# Side-chain changes in a minibinder against a DUF4314 protein

The surface this minibinder covered on its target, a DUF4314 domain-containing protein from Rubrobacteraceae, was mostly β-sheet, with an exposed strand edge beside a face of aromatic, aliphatic and charged side chains. The 84-residue binder paired its second strand with that edge and laid its second helix across the face. All structures and changes in binding described here were computed, not measured.

Target sequence: MGGEGADAGSHRIREGAPDIRGFLERGSFVSVAARIGNDVSGYVCDWDGNGLLLDVRDPGGDPAGYEFLPWSSVERISAG

Starting binder: MKVVEVTVAAAAVRRAVRERDRRGGRPDPRLGPAEAFLEARLISIFRGILGWVPPDVERLPIRIYVDDDVAAARVRRRIRELLA

Predicted complex (target, then binder):
Amino acid sequence: MGGEGADAGSHRIREGAPDIRGFLERGSFVSVAARIGNDVSGYVCDWDGNGLLLDVRDPGGDPAGYEFLPWSSVERISAG
Amino acid sequence: MKVVEVTVAAAAVRRAVRERDRRGGRPDPRLGPAEAFLEARLISIFRGILGWVPPDVERLPIRIYVDDDVAAARVRRRIRELLA
């Protein structure tokens, strides 16, 4: 139960954005540094070759809509 | 980079996806290739949202990032026509 490590995915690629997609999972919470606007956080709904679809949560944890970000609009994703 | 922000009825989004499914996933035959591609992308986004939205939610705020004002206008028009 306890002791599950931060590296549960076993292998991490540190070179850039393409490798972060190997860590995406539907339902996981992520923080996204977008190239425009404020950073957004939310649950991963889906993704594909075009981009990322989020169920966005505001700082209080309340639903804040759905957001589709093309990969070109994403600077960085941090898995939570 | 521009953001298209719309708030749409969940029922309309469900209807649009069901209509696409009834056509076997084929695009509206009246559309040219570029608009058919855009429609397919929007339907994919809608399906992704519908897999997550609680059944009692009536309105869906959606934000879609696009390259420029021309793309934004095209997305807004396609959404309006899909959800009409």
């Amino acid at each position: 139960m306890g002791g599950e490590g931060a590296d549960a995915g076993s292998h991490r690629i540190r070179e850039g954005a393409p490798d972060i997609r190997g860590f995406l999972e539907r339902g996981s919470f992520v923080s996204v540094a977008a190239r425009i606007g404020n950073d957004v956080s939310g649950y991963v709904c889906d993704w594909d070759g075009n981009g990322l679809l989020l169920d966005v949560r505001d700082p209080g944890g309340d639903p804040a809509g759905y957001e589709f970000l093309p990969w070109s609009s994403v600077e960085r994703i941090s898995a939570g | 980079m521009k953001v298209v922000e719309v708030t749409v009825a969940a029922a309309a989004v469900r209807r649009a996806v069901r209509e696409r499914d009834r056509r076997g996933g084929r695009p509206d035959p009246r559309l040219g290739p570029a608009e058919a591609f855009l429609e397919a992308r929007l339907i994919s986004i809608f399906r992704g949202i519908l897999g997550w939205v609680p059944p009692d939610v009536e309105r869906l705020p959606i934000r879609i990032y696009v390259d420029d004002d021309v793309a934004a206008a095209r997305v807004r028009r396609r959404i309006r026509e899909l959800l009409a």

## Glycine in place of Ile45

Binding with glycine in place of Ile45 was predicted to trail far behind that of the starting design. The isoleucine had reached from helix 2 onto the target's Phe68, and without it the binder could not be placed reliably. Glycine probably both emptied a hydrophobic contact and loosened the helix.

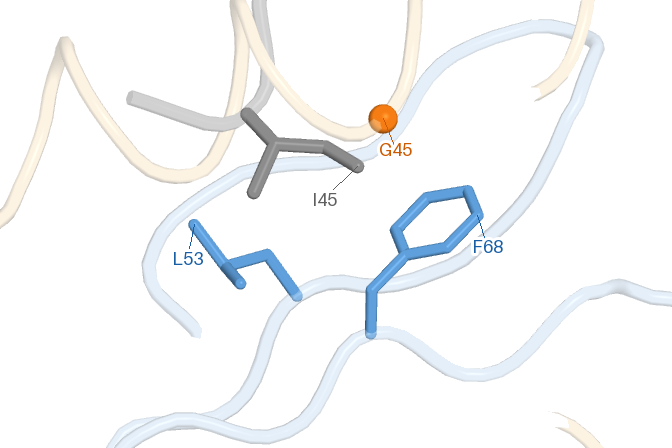
Glycine in place of Ile45 near target Leu53 and Phe68, with the old side chain gray, the new residue orange and target residues blue. Only one of the repeated predictions is pictured each time, with dashes for its possible hydrogen bonds; the text counts only contacts that most of the models share.

## Glutamine in place of Met1, phenylalanine in place of Gly48

With glutamine in place of Met1 and phenylalanine in place of Gly48, predicted affinity fell sharply, and no convincing complex emerged. The terminal methionine had rested on target Ile36 and Ser73, while Gly48, in helix 2, grazed target Cys45, Asp46 and Leu53. A phenyl ring may not have fitted there, though losing the methionine could also have mattered.

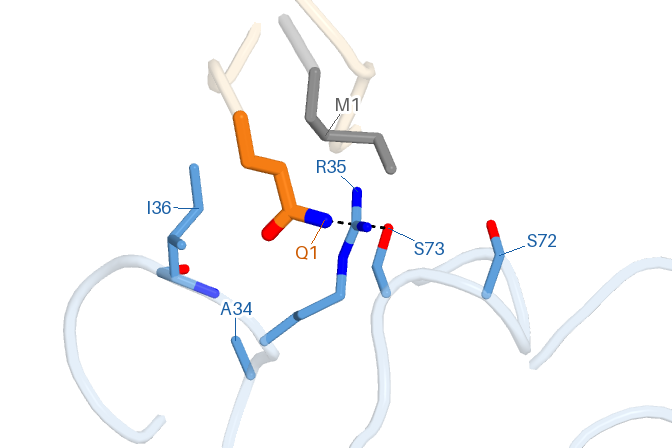
Glutamine in place of Met1, near target Ile36 and Ser73.

## Glutamine in place of Arg41

Set against the starting design, glutamine in place of Arg41 came out better in the prediction. The arginine, in helix 2, had leaned on target Asn50, which glutamine only brushed. Farther along, binder Trp52 gave up target Arg26 and a hydrogen bond to the Cys45 backbone, gaining contact with Tyr43 and a hydrogen bond to Asp55. The benefit may therefore have been indirect. Gln41 was carried forward.

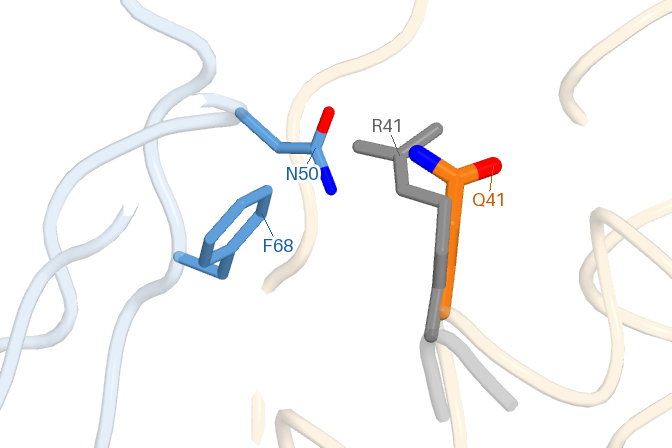
Glutamine in place of Arg41, with target Asn50 and Phe68.

## Lysine in place of Ile64

According to the structural model, lysine in place of Ile64 greatly decreased binding. Ile64 had met target Phe68 from strand 2, as binder Ile45 did from the helix. The candidate had no dependable binding position, plausibly because burying a charge in that hydrophobic cluster was costly.

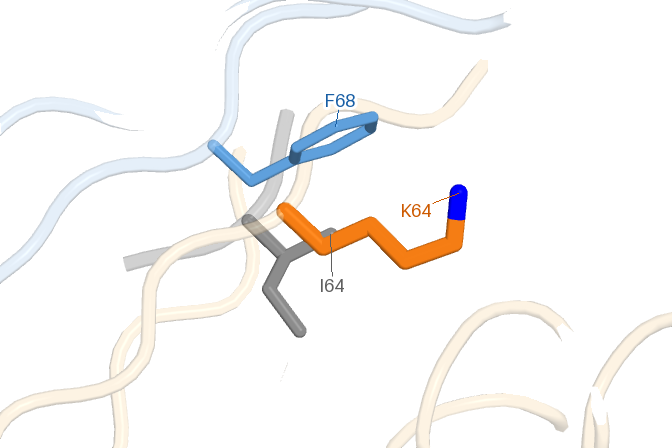
Lysine in place of Ile64, overlaid on the earlier pose beside target Phe68.

## Aspartate in place of Gly48, glutamate in place of Arg63

The candidate with aspartate in place of Gly48 and glutamate in place of Arg63 was predicted to underperform the best design so far by a wide margin. Arg63, in strand 2, had formed a salt bridge with target Glu67, and Gly48 lay near target Asp46. Each change would have set acid against acid, so either could explain why the complex became uncertain.

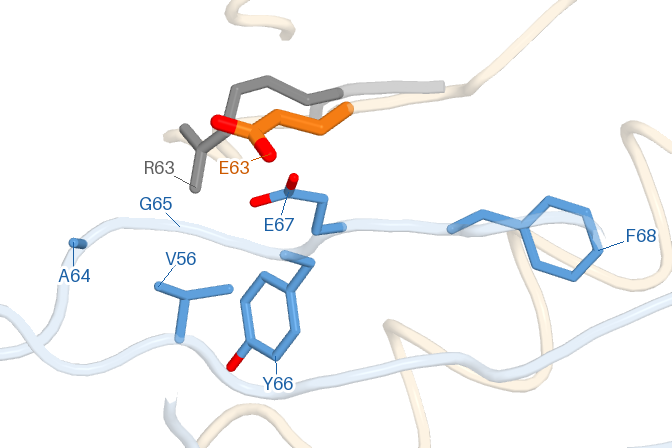
Glutamate in place of Arg63, overlaid on the earlier pose near target Tyr66, Glu67 and Phe68.

## Asparagine in place of Trp52

Modelled binding with asparagine in place of Trp52 surpassed that of the best design so far. The smaller helix 2 residue lost target Gly27 and Tyr43, kept Cys45, Asp55 and Tyr66, and hydrogen-bonded to Tyr66 instead of Asp55. This partly polar patch may have suited a polar side chain better than a bulky indole. Asn52 was kept alongside Gln41.

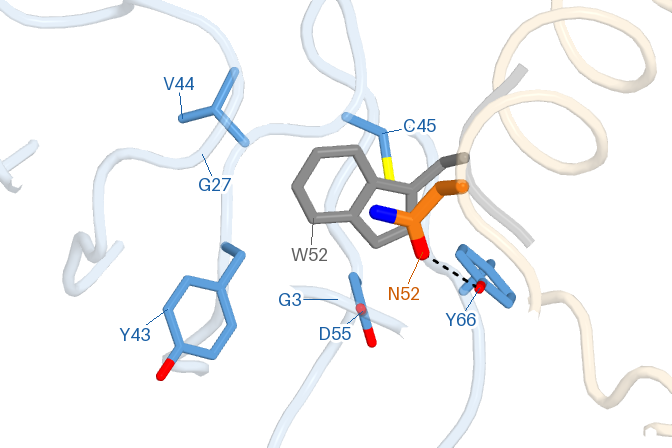
Asparagine in place of Trp52, with target Tyr43, Cys45, Asp55 and Tyr66.

## Lysine in place of Ile49

With lysine in place of Ile49, computed affinity dropped steeply. Ile49 had sat between helix 2 and the target's Leu53 and Tyr66, a nonpolar setting that probably offered little to an ammonium group. No trustworthy bound arrangement remained.

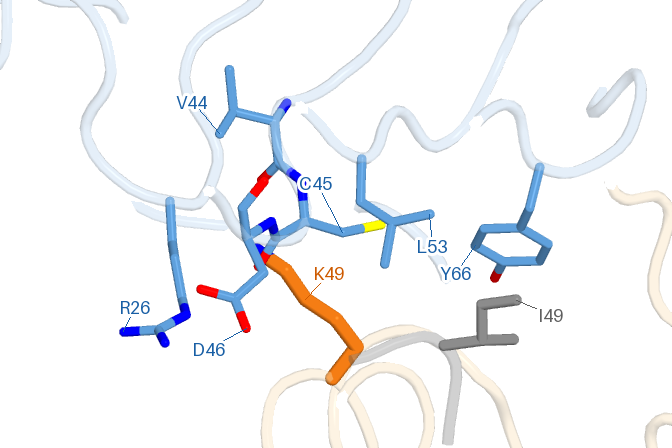
Lysine in place of Ile49, superimposed on the earlier pose near target Asp46, Leu53 and Tyr66.

## Threonine in place of Ile49

Compared with the best design so far, threonine in place of Ile49 was predicted to bind far worse. Threonine kept the β-branch and carried no charge, yet the binder's placement was again unresolved. Contact with target Leu53 and Tyr66 apparently needed more hydrocarbon than it supplied.

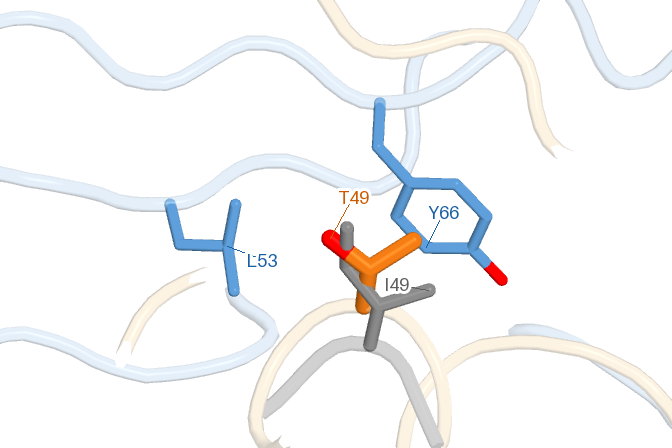
Threonine in place of Ile49, superimposed on the earlier pose beside target Leu53 and Tyr66.

## Aspartate in place of Pro61, valine in place of Ile62

In the model, aspartate in place of Pro61 together with valine in place of Ile62 weakened binding severely, leaving no well-defined complex. In strand 2, Pro61 had lain against target Gly65 and shared a backbone hydrogen bond with Tyr66, which Ile62 touched lightly. Lost proline rigidity, added charge or a trimmed side chain might each have disturbed the pairing.

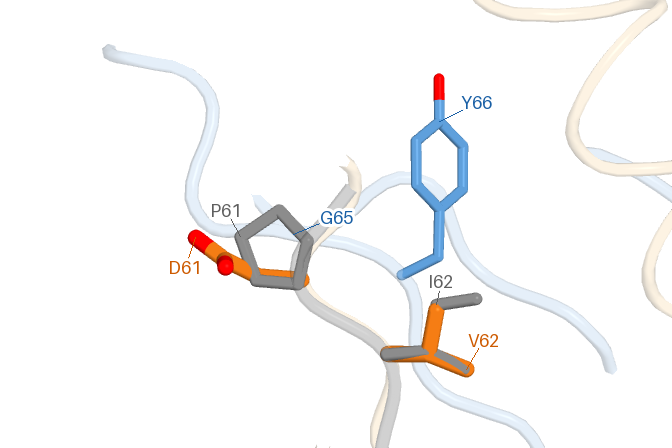
Aspartate in place of Pro61 and valine in place of Ile62, overlaid on the earlier pose near target Gly65 and Tyr66.

## Phenylalanine in place of Leu60

The candidate with phenylalanine in place of Leu60 roughly matched the best design so far in predicted binding. From strand 2, the ring settled against target Tyr66, which leucine had only skimmed, and the backbone of binder Val53 gained a hydrogen bond to that tyrosine. Why these additions brought no advantage was unclear, and Leu60 stayed.

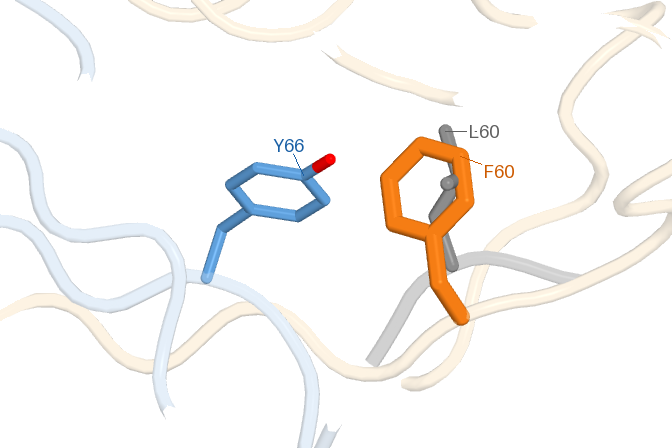
Phenylalanine in place of Leu60, beside target Tyr66.

## Glutamine in place of Ser44

Expected affinity with glutamine in place of Ser44 was essentially unchanged. The serine, in helix 2, had scarcely reached target Asp48, and glutamine found no lasting partner. Little seemed to be lost or gained, and the change was set aside.

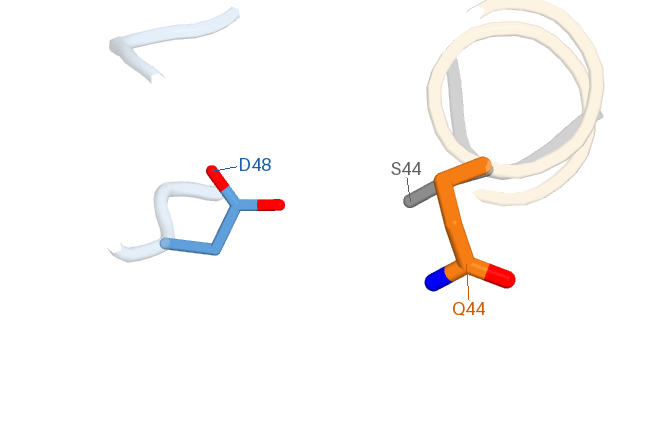
Glutamine in place of Ser44, near target Asp48.

## Arginine in place of both Ser44 and Asn52

Against the best design so far, arginine in place of both Ser44 and Asn52 gave better predicted binding. Arg44 formed salt bridges with target Asp46 and Asp48 and a hydrogen bond to the Trp47 backbone. Arg52 left target Tyr66 but lay along Tyr43 and Cys45 and made a salt bridge with Asp55. Elsewhere, binder Ile45 gained target Leu53, and binder Tyr65 lost target Ser73.

Pairing with the aspartates presumably outweighed the nearness of target Arg26 to position 44 and target Arg57 to position 52. Neither change was tried alone, and both were carried forward.

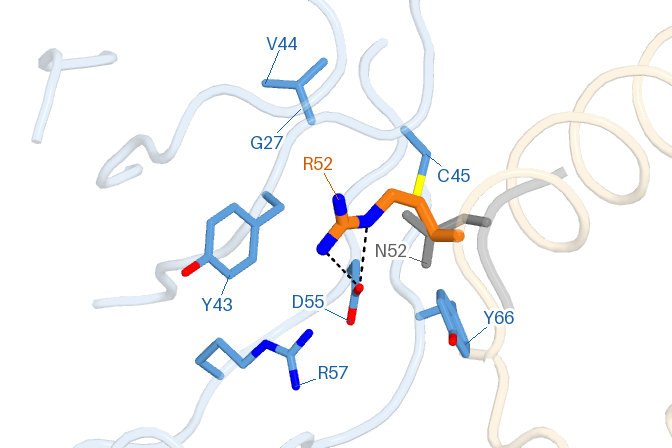
Arginine in place of Asn52, with target Tyr43, Cys45, Asp55 and Arg57.

## Serine in place of Ile49

The structural model indicated that serine in place of Ile49 greatly reduced binding. Small and polar, serine probably could not cover target Leu53 and Tyr66 as isoleucine had. Even with the new arginines present, the binder found no clear seat.

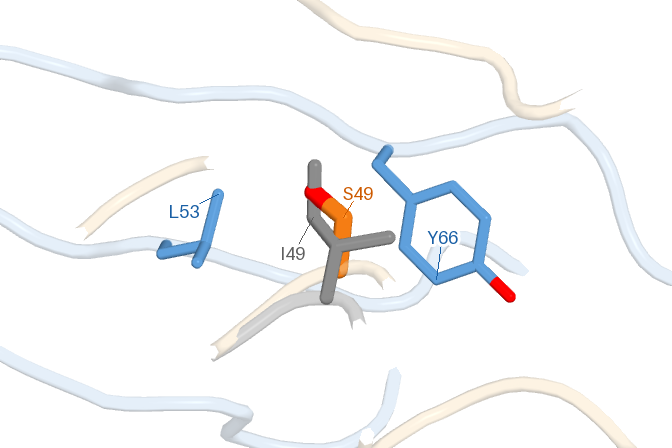
Serine in place of Ile49, laid onto the earlier pose beside target Leu53 and Tyr66.

## Tyrosine in place of Arg44, glutamate in place of Ile64

The candidate with tyrosine in place of Arg44 and glutamate in place of Ile64 fell far short of the best design so far in computed binding, and its orientation was uncertain. Tyrosine could not retain the salt bridges to target Asp46 and Asp48, while glutamate would have brought charge against target Phe68. The latter echoed the earlier lysine at position 64, but the two effects could not be separated.

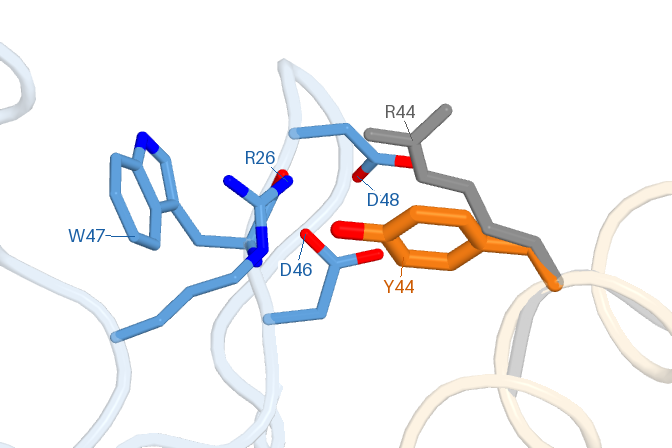
Tyrosine in place of Arg44, laid onto the earlier pose near target Arg26, Asp46, Trp47 and Asp48.

## Glutamate in place of Ile62

Predicted binding with glutamate in place of Ile62 lagged far behind that of the best design so far, with no credible complex. The isoleucine's glancing contact with target Tyr66 hardly explained so large a loss. Perhaps it helped hold strand 2 in position within the binder's own fold.

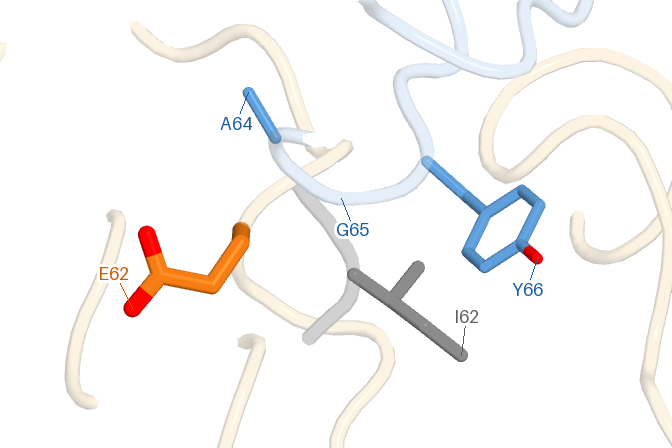
Glutamate in place of Ile62, overlaid on the earlier pose near target Ala64, Gly65 and Tyr66.

## Tyrosine in place of Phe37

With tyrosine in place of Phe37, modelled affinity stayed about level. The new hydroxyl turned a faint contact between helix 2 and target Asn50 into a hydrogen bond, while binder Met1 lost target Ile36. That bond may merely have replaced one to water, and Phe37 was retained.

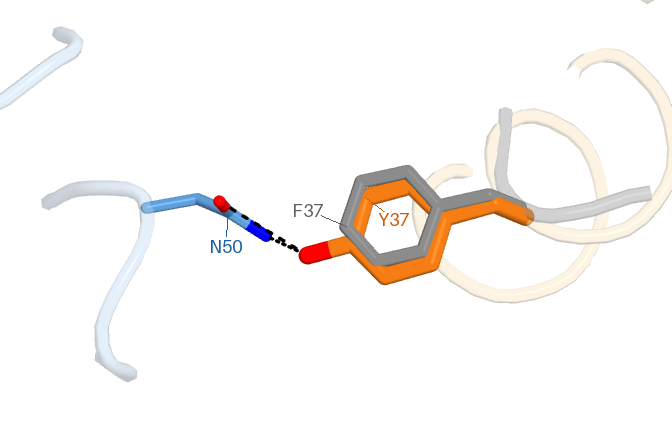
Tyrosine in place of Phe37, beside target Asn50.

## What this target wants from a binder

The best design overall carried glutamine in place of Arg41 and arginine in place of both Ser44 and Trp52. It was predicted to bind far better than the start, with a confidently modelled interface.

Final binder: MKVVEVTVAAAAVRRAVRERDRRGGRPDPRLGPAEAFLEAQLIRIFRGILGRVPPDVERLPIRIYVDDDVAAARVRRRIRELLA

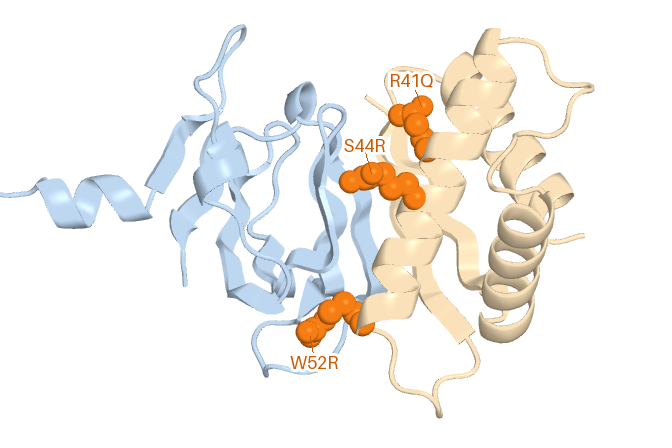
The final complex, with the target pale blue, the binder pale orange and side chains that differ from the start as orange spheres.

The predictions favored a hydrophobic center, with binder Ile45, Ile49 and Ile64 covering target Leu53, Tyr66 and Phe68. Beside it, binder Pro61, Arg63 and Tyr65 paired their backbone with target Tyr66 and Phe68, and Arg63 met the charge of target Glu67. Around the rim, they favored glutamine over arginine at binder position 41, and arginines together at 44 and 52, facing target Asp46, Asp48 and Asp55.

They argued against glycine at binder position 45, polar residues at 49 and charge at 62 or 64. Keeping Met1, Gly48, Pro61 and Arg63 also looked prudent, although these were altered only in paired changes. Extra contacts from binder positions 37 and 60 brought no clear predicted gain.